Q: A glutamate on one strand of the target, a DUF922 domain-containing protein from Algibacter, is hydrogen-bonded by the backbone of a nanobody loop. Here are the partners, each numbered sequentially rather than by an antibody scheme.

Target: MIKILAFLFCTISFQTGEAVISWEDGYKLSWSDFKGKPKQNSGAVAETASGISFGFSVKELNSNIVSYTTEVHAYFSVEKSWFHKDKASDYILEHEQLHFDITELFARKFRKEIAQQKVSNDIKAKLKVIYKKHVTDLGMMQKRYDAETDHSKKIDAQQRWQLFIKKELDKLSKFKLIE

Starting nanobody: EVQLVESGGGVVQPGGSLRLSCAASGFTFKNYIMHWVRQAPGKGPEWVSSIGQLGKIILYADSVKGRFTISRDNSKNTLYLQMNSLRPEDTALYYCARTGGPFIFDESTPEIIDYSSQGTLVTVSS

In silico complex, binder last:
Amino acid sequence: MIKILAFLFCTISFQTGEAVISWEDGYKLSWSDFKGKPKQNSGAVAETASGISFGFSVKELNSNIVSYTTEVHAYFSVEKSWFHKDKASDYILEHEQLHFDITELFARKFRKEIAQQKVSNDIKAKLKVIYKKHVTDLGMMQKRYDAETDHSKKIDAQQRWQLFIKKELDKLSKFKLIE
Amino acid sequence: EVQLVESGGGVVQPGGSLRLSCAASGFTFKNYIMHWVRQAPGKGPEWVSSIGQLGKIILYADSVKGRFTISRDNSKNTLYLQMNSLRPEDTALYYCARTGGPFIFDESTPEIIDYSSQGTLVTVSS
């Protein structure tokens, strides 16, 4: 008894999990969600760190995969997202919010492509390839968004992107995460 | 502050059953993948089971498949482990843990696990 308790106290120094926010319809980011250390001399006022979390499991019968289940989440990293407090504004927050909305768009695109797949013994490998494609395409759209808006400085471009992403999300509304 | 509090451990005969609970507070529970990890005396941590944010994705270590059932209740911020057909080798301190961030959640053990708790002791002996 005492020996087991003493041993267990020696093993408590593991790395903590990352604090995250899942994308939800109706929830808008606030600056209090950005808890990362601001980058000095970067020229940027803020940075949104977001990505796609992907889980899957399979059911096997006699070494054959007979079904599979998936979960896909767009997440925002609280601890990797940051801003310069003295330069932040509501307009810049809207720009950062759209970065997260773009991540949700690609989560919905991924859920749609998953729904088109047939069960097979190579489904694990297929889904991982599809995941990496969507992550790559997400990265490309995120870069294009910042390039075309000049990191929020081009107001007309910002408004066009906001309308575009809203429209694309609405087209994929049936692939919204159901709780 | 993030808190995970395990309960439901105890002493049980081989073939017996126990149900572990993990009460979560200080974070938005539904946003996190949850895990059970155990540590037997004189051994390193062993991953037992994981459950996705919505409870749709469930994974088990081979050593517990068919005997253990993981579940979660997001409305109560609680994770569960139903342990049936217990064996002496299941004797361990059981922890729950959370994971956020970018993952392919398959049969791999997550690299980042939060062990900010005391755990609950399960002893299986005659």

How do they meet?

A: That glutamate is target E71, held by the binder's CDR2 loop. CDR1 lies by target A19 to S22, and CDR3 pairs its backbone with target F54 and F56. All structures and binding changes here are computed, not measured.

Q: How does the binder mutation Y115T fare against the start?

A: About equally, by prediction, so the start remains the working design. The tyrosine rests on target F14, whereas threonine only grazes target T16 in a shifted pose. That ring contact seems dispensable here.

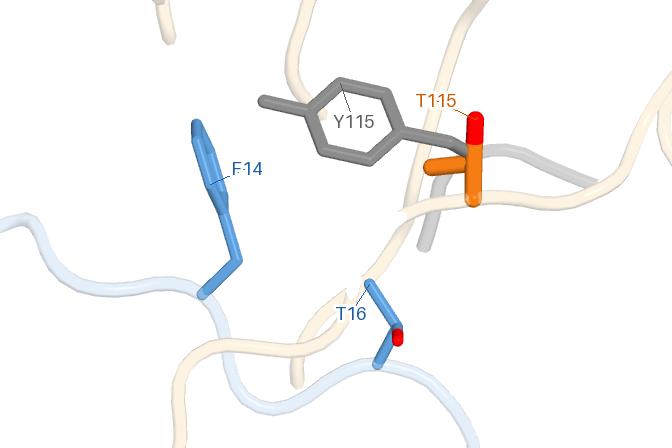
Y115T beside target F14 and T16, with the old side chain gray, the new one orange and target residues blue. Here and below, any dashes link polar atoms that lie close in one sampled model; only those that persist from model to model count as bonds in the text.

Q: If I57V were built, would it beat the working design?

A: Most likely, and by a wide predicted margin, so it becomes the working design. Valine keeps isoleucine's contacts with target G55, F56 and T69 to E71, while the pose adjusts and binder L59 reaches target S57. Being a carbon shorter may let it settle better against these strands.

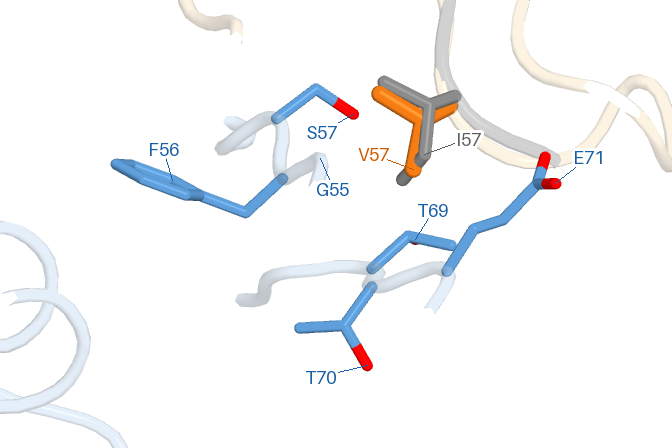
I57V among target G55 to S57 and T69 to E71.

Q: Is binding gained or reduced with G55K+K56T+P102F?

A: Greatly reduced, in the prediction. Binder G55 and K56 normally make backbone hydrogen bonds to target E71, and binder P102 lies against target Y75. The variant cannot be placed reliably, so its contacts offer no explanation.

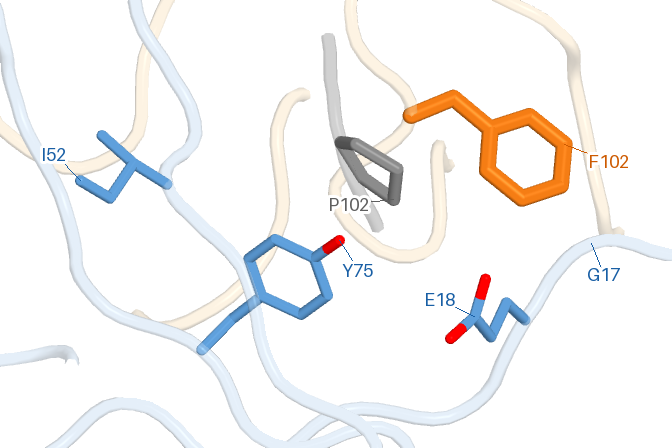
P102F laid onto the earlier pose, near target G17, E18, I52 and Y75.

Q: How does Y32F alter recognition of the target?

A: Predicted recognition worsens. The ring still touches target V20, but its hydrogen bond to that residue's backbone goes, suggesting that the hydroxyl helps position CDR1. In the altered pose, binder N31 loses its bond to target S22, and a new salt bridge from binder E107 to target K128 does not compensate.

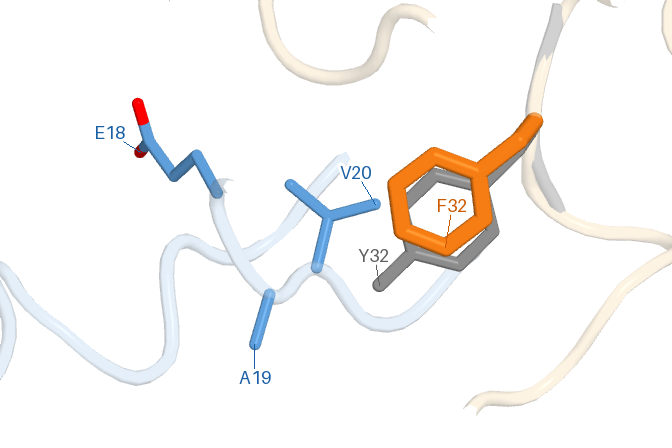
Y32F beside target E18, A19 and V20.

Q: Does G52S+F103V+F105L weaken binding?

A: No, it is predicted to strengthen it greatly, and all three mutations carry forward. Binder S52 presses against target E71 and hydrogen-bonds to it, which glycine does not; a small hydroxyl suits a carboxylate. Binder V103 and L105 preserve the backbone pairing at target F54 and F56, which needs no aromatic ring, though packing on target G55 lapses at binder position 105.

The pose moves too, bringing binder V2 onto target G17 and bonding binder T28 to target E18, while binder N31 loses its bond to target S22. No single mutation can be credited.

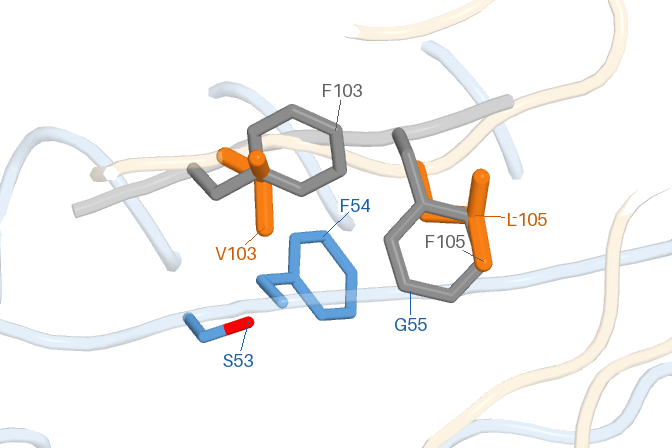
F103V and F105L along target S53, F54 and G55.

Q: How does F27Y+I58L+S108D compare with that working design?

A: It fares better in the model and becomes the working design. The contacts don't explain why. Before and after, binder position 27 only skims target G17 and E18, position 58 target S57, and position 108 target M1. Binder E107 even loses a salt bridge to target K124.

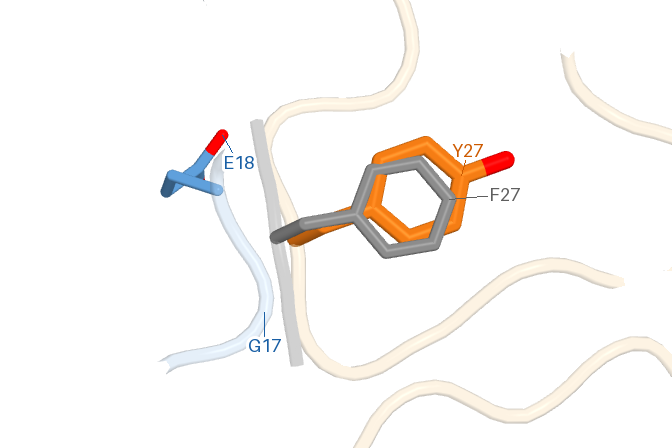
F27Y near target G17 and E18.

Q: Would G101I, if made, bind better?

A: Probably not; it is expected to fall far short. Glycine scarcely meets target V20, while isoleucine lodges against target V20 and Y75. The binder shifts, and its V2 and T28 let go of target G17 and E18. The added bulk plausibly pushes it out of position.

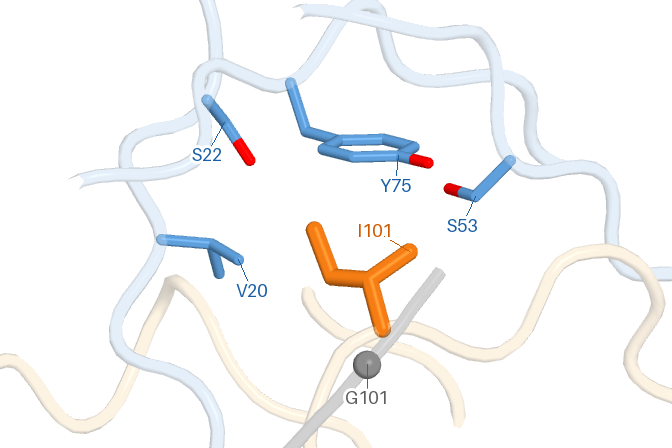
G101I among target V20, S22, S53 and Y75.

Q: Does I104V+P110G+D114I gain or lose binding?

A: It loses a great deal, by prediction. In the working design, I104 touches target Y131, P110 target I4, and D114 target L8. The variant has no trustworthy pose. Trimmed packing and a floppier CDR3 are possible causes, but cannot be separated from the loss of the aspartate.

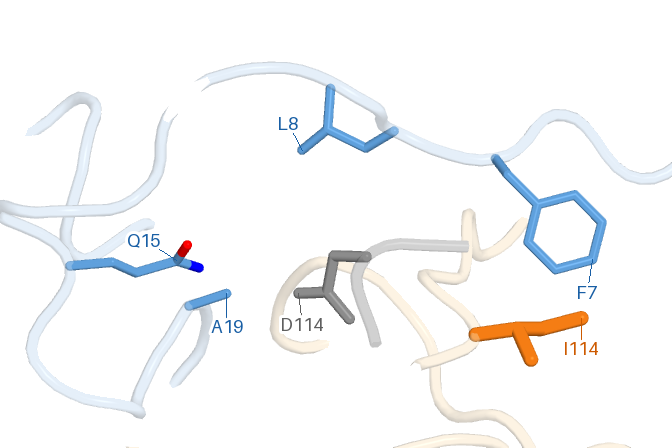
D114I laid onto the earlier pose, near target F7, L8, Q15 and A19.

Q: What does G101D+D114I+Y115N do to recognition?

A: Modelled recognition worsens sharply. Binder D101 gains a salt bridge with target K80, but positions 114 and 115 trade their packing on target L8 and Q15 for glancing contacts around target F14. Binder W47 also leaves target K3 and L5, and binder Y95 leaves target F7. The new charge pair apparently cannot repay those losses.

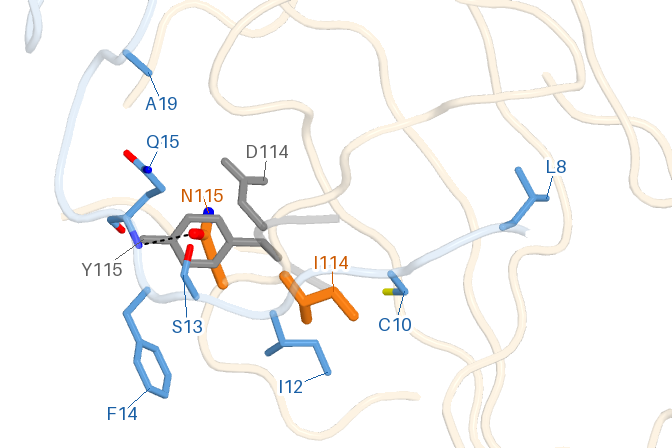
D114I and Y115N near target L8, S13, F14 and Q15.

Q: Does I104F+D106Q+E111Y weaken binding?

A: Yes, severely, the model predicts. Binder position 104 moves from target Y131 to F54, and neutral Q106 lacks the aspartate's salt bridge to target K128. Binder E111 normally forms a salt bridge with target K3 and pairs its backbone with target I4 and A6; tyrosine only brushes target C10. Removing acids that face lysines is a plausible cost, though it is not isolated here.

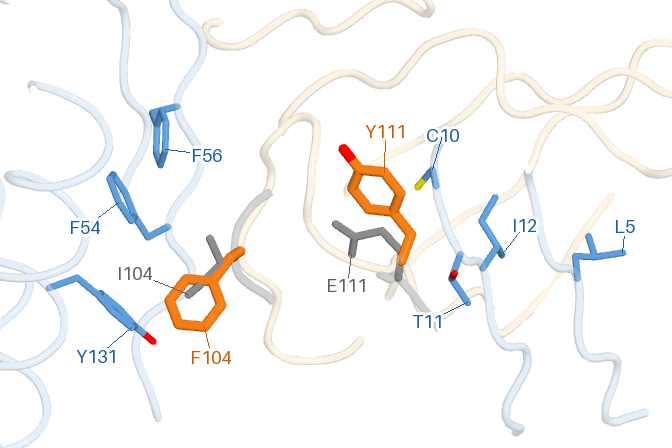
E111Y and I104F with target L5, C10, F54 and Y131.

Q: Briefly, how does V103I+I112T+D114R fare?

A: Far worse, as computed. Binder I103 keeps the backbone bond to target F54, while T112 loses an already faint contact with target A6 and L8. Binder R114, longer and oppositely charged, bonds to target Q15 instead of resting on target L8. The pose changes and binder T28 releases target E18, so the harm may spread beyond the mutated sites.

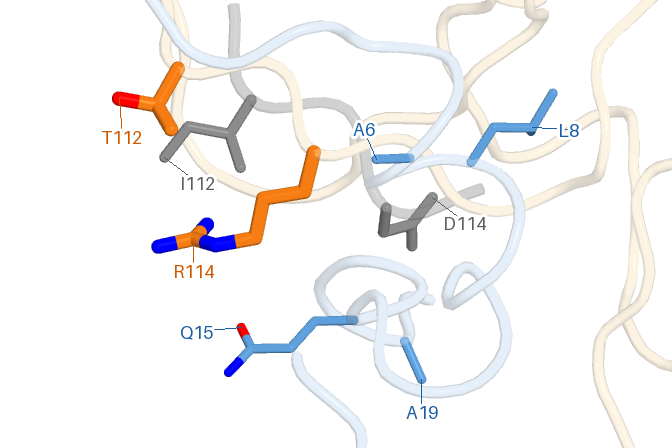
D114R and I112T near target A6, L8, Q15 and A19.

Q: Assuming S52G+V57I+T109G were built, would it outdo the working design?

A: Probably not; its predicted binding is weaker. The glycines give up binder S52's hydrogen bond to target E71 and binder T109's backbone bond to target K3. Binder I57 adds contact with target E71 in a shifted pose. The result fits the earlier preference for valine, though any of these mutations could contribute.

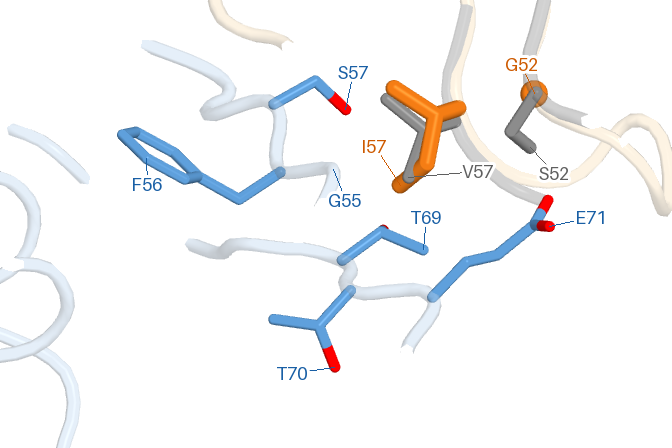
V57I and S52G beside target G55 to S57 and T69 to E71.

Q: Is binding gained or reduced with Y32M+V57L+G101R?

A: Much reduced, according to the model. Methionine lacks binder Y32's hydrogen bonds to target E18 and the backbone of target A19 and V20. Binder L57 keeps valine's contacts and adds target E71, while binder R101 hardly reaches target E18. As with G101I, binder V2 and T28 lose their contacts, which again hints that position 101 has little room.

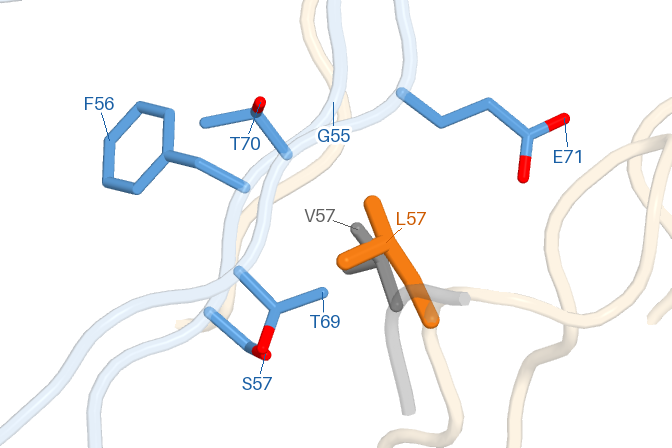
V57L among target G55 to S57 and T69 to E71.

Q: How does Q53E change the way the binder recognises the target?

A: Recognition is predicted to become far worse. The backbone bond to target E71 and the packing against target H73 both survive, but a negative charge now sits close to E71. Since glutamine and glutamate are nearly the same shape, repulsion is the likely cause.

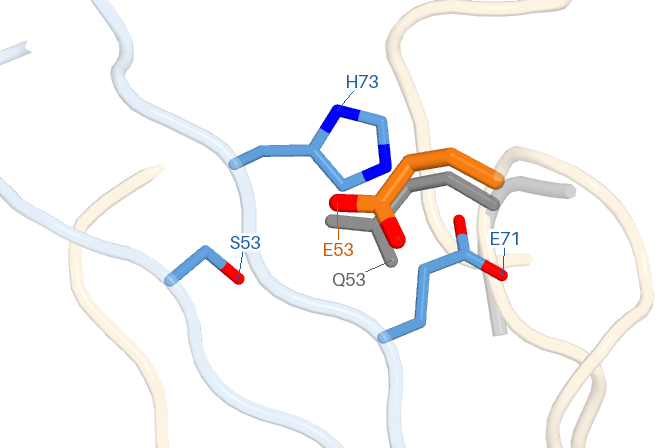
Q53E beside target S53, E71 and H73.

Q: Is binding weaker with Y27K+T28Y+G100I?

A: Yes, far weaker in the prediction. Binder K27 finds no lasting partner. Binder Y28 lies on target A19 and I21, giving up threonine's hydrogen bonds to target E18. Binder I100 now leans on E18, and binder Y32 loses its bond to it. Nonpolar packing seems a poor substitute for hydrogen bonds around this acid.

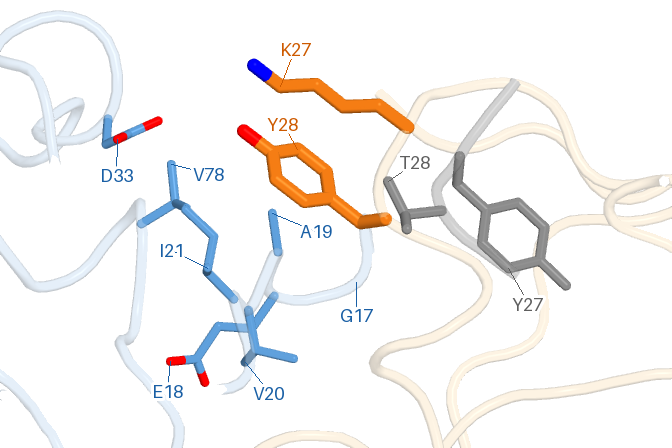
T28Y and Y27K near target G17 to I21.

Q: How does K56N+D108Y+E111W fare against the working design?

A: Much worse, by prediction. Binder N56 adds hydrogen bonds to target T69 and E71 but loses lysine's reach to the backbone of target I178. Binder Y108 just grazes target K124, and W111 keeps none of the glutamate's contacts with target K3 to A6. Both variants with an aromatic residue at 111 lose that pairing, which makes it a suspect, though both carry other mutations.

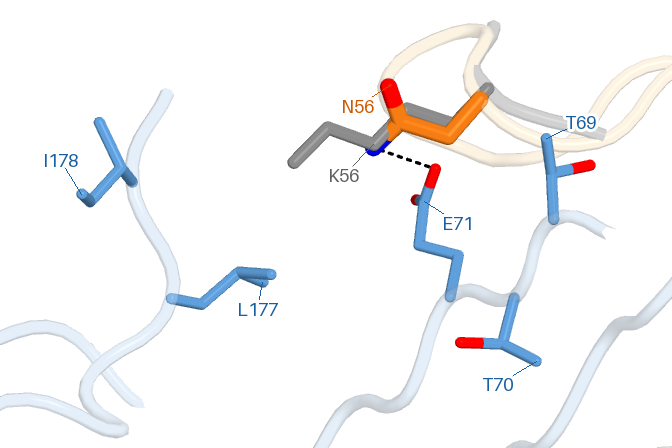
K56N with target T69 to E71, L177 and I178.

Q: Would L54R+L58Q+I113V beat the working design if built?

A: Probably not; they are predicted to be about even, so the working design stays. Binder R54 keeps leucine's contacts with target E71, H73 and L177 and adds salt bridges to target E24 and E179. Binder Q58 remains marginal near target S57, and V113 holds target L5 to L8 as isoleucine does. The salt bridges may merely repay the cost of shedding water, or the mutations may offset each other.

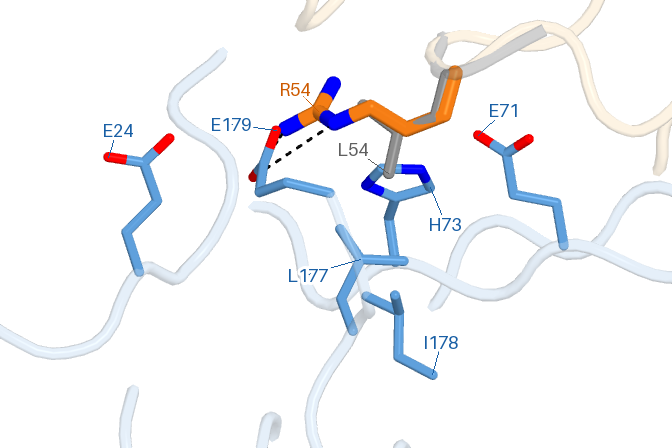
L54R among target E24, E71, H73, L177 and E179.

Q: Which design ranks best overall?

A: The one carrying F27Y+G52S+I57V+I58L+F103V+F105L+S108D. It is predicted to bind far better than the start, with a confidently modelled interface.

Its sequence: EVQLVESGGGVVQPGGSLRLSCAASGYTFKNYIMHWVRQAPGKGPEWVSSISQLGKVLLYADSVKGRFTISRDNSKNTLYLQMNSLRPEDTALYYCARTGGPVILDEDTPEIIDYSSQGTLVTVSS

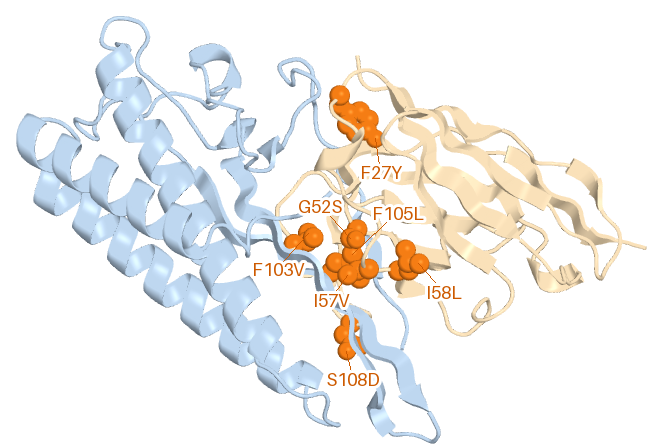
The whole final complex, with the target pale blue, the binder pale orange and side chains that differ from the start as orange spheres.

Q: What does this target want from a binder?

A: Around target E71, the predictions favor a compact valine at binder position 57 and neutral glutamine over glutamate at 53, each supported by a single mutation. Serine at 52 supplies a hydrogen bond, though its benefit is seen only in combination. Along target E18 to V20, they favor the hydroxyl of binder Y32, probably T28 too, and glycine at 101.

In CDR3, backbone pairing with target F54 and F56 works with aliphatic residues at binder 103 and 105. With less certainty, the predictions favor acids at binder 106 and 111, facing target K128 and K3, and a branched nonpolar residue at 113 against target L5 and F7. They argue against negative charge beside target E71, bulk at binder 101, and trading the hydrogen bonds around target E18 for extra packing.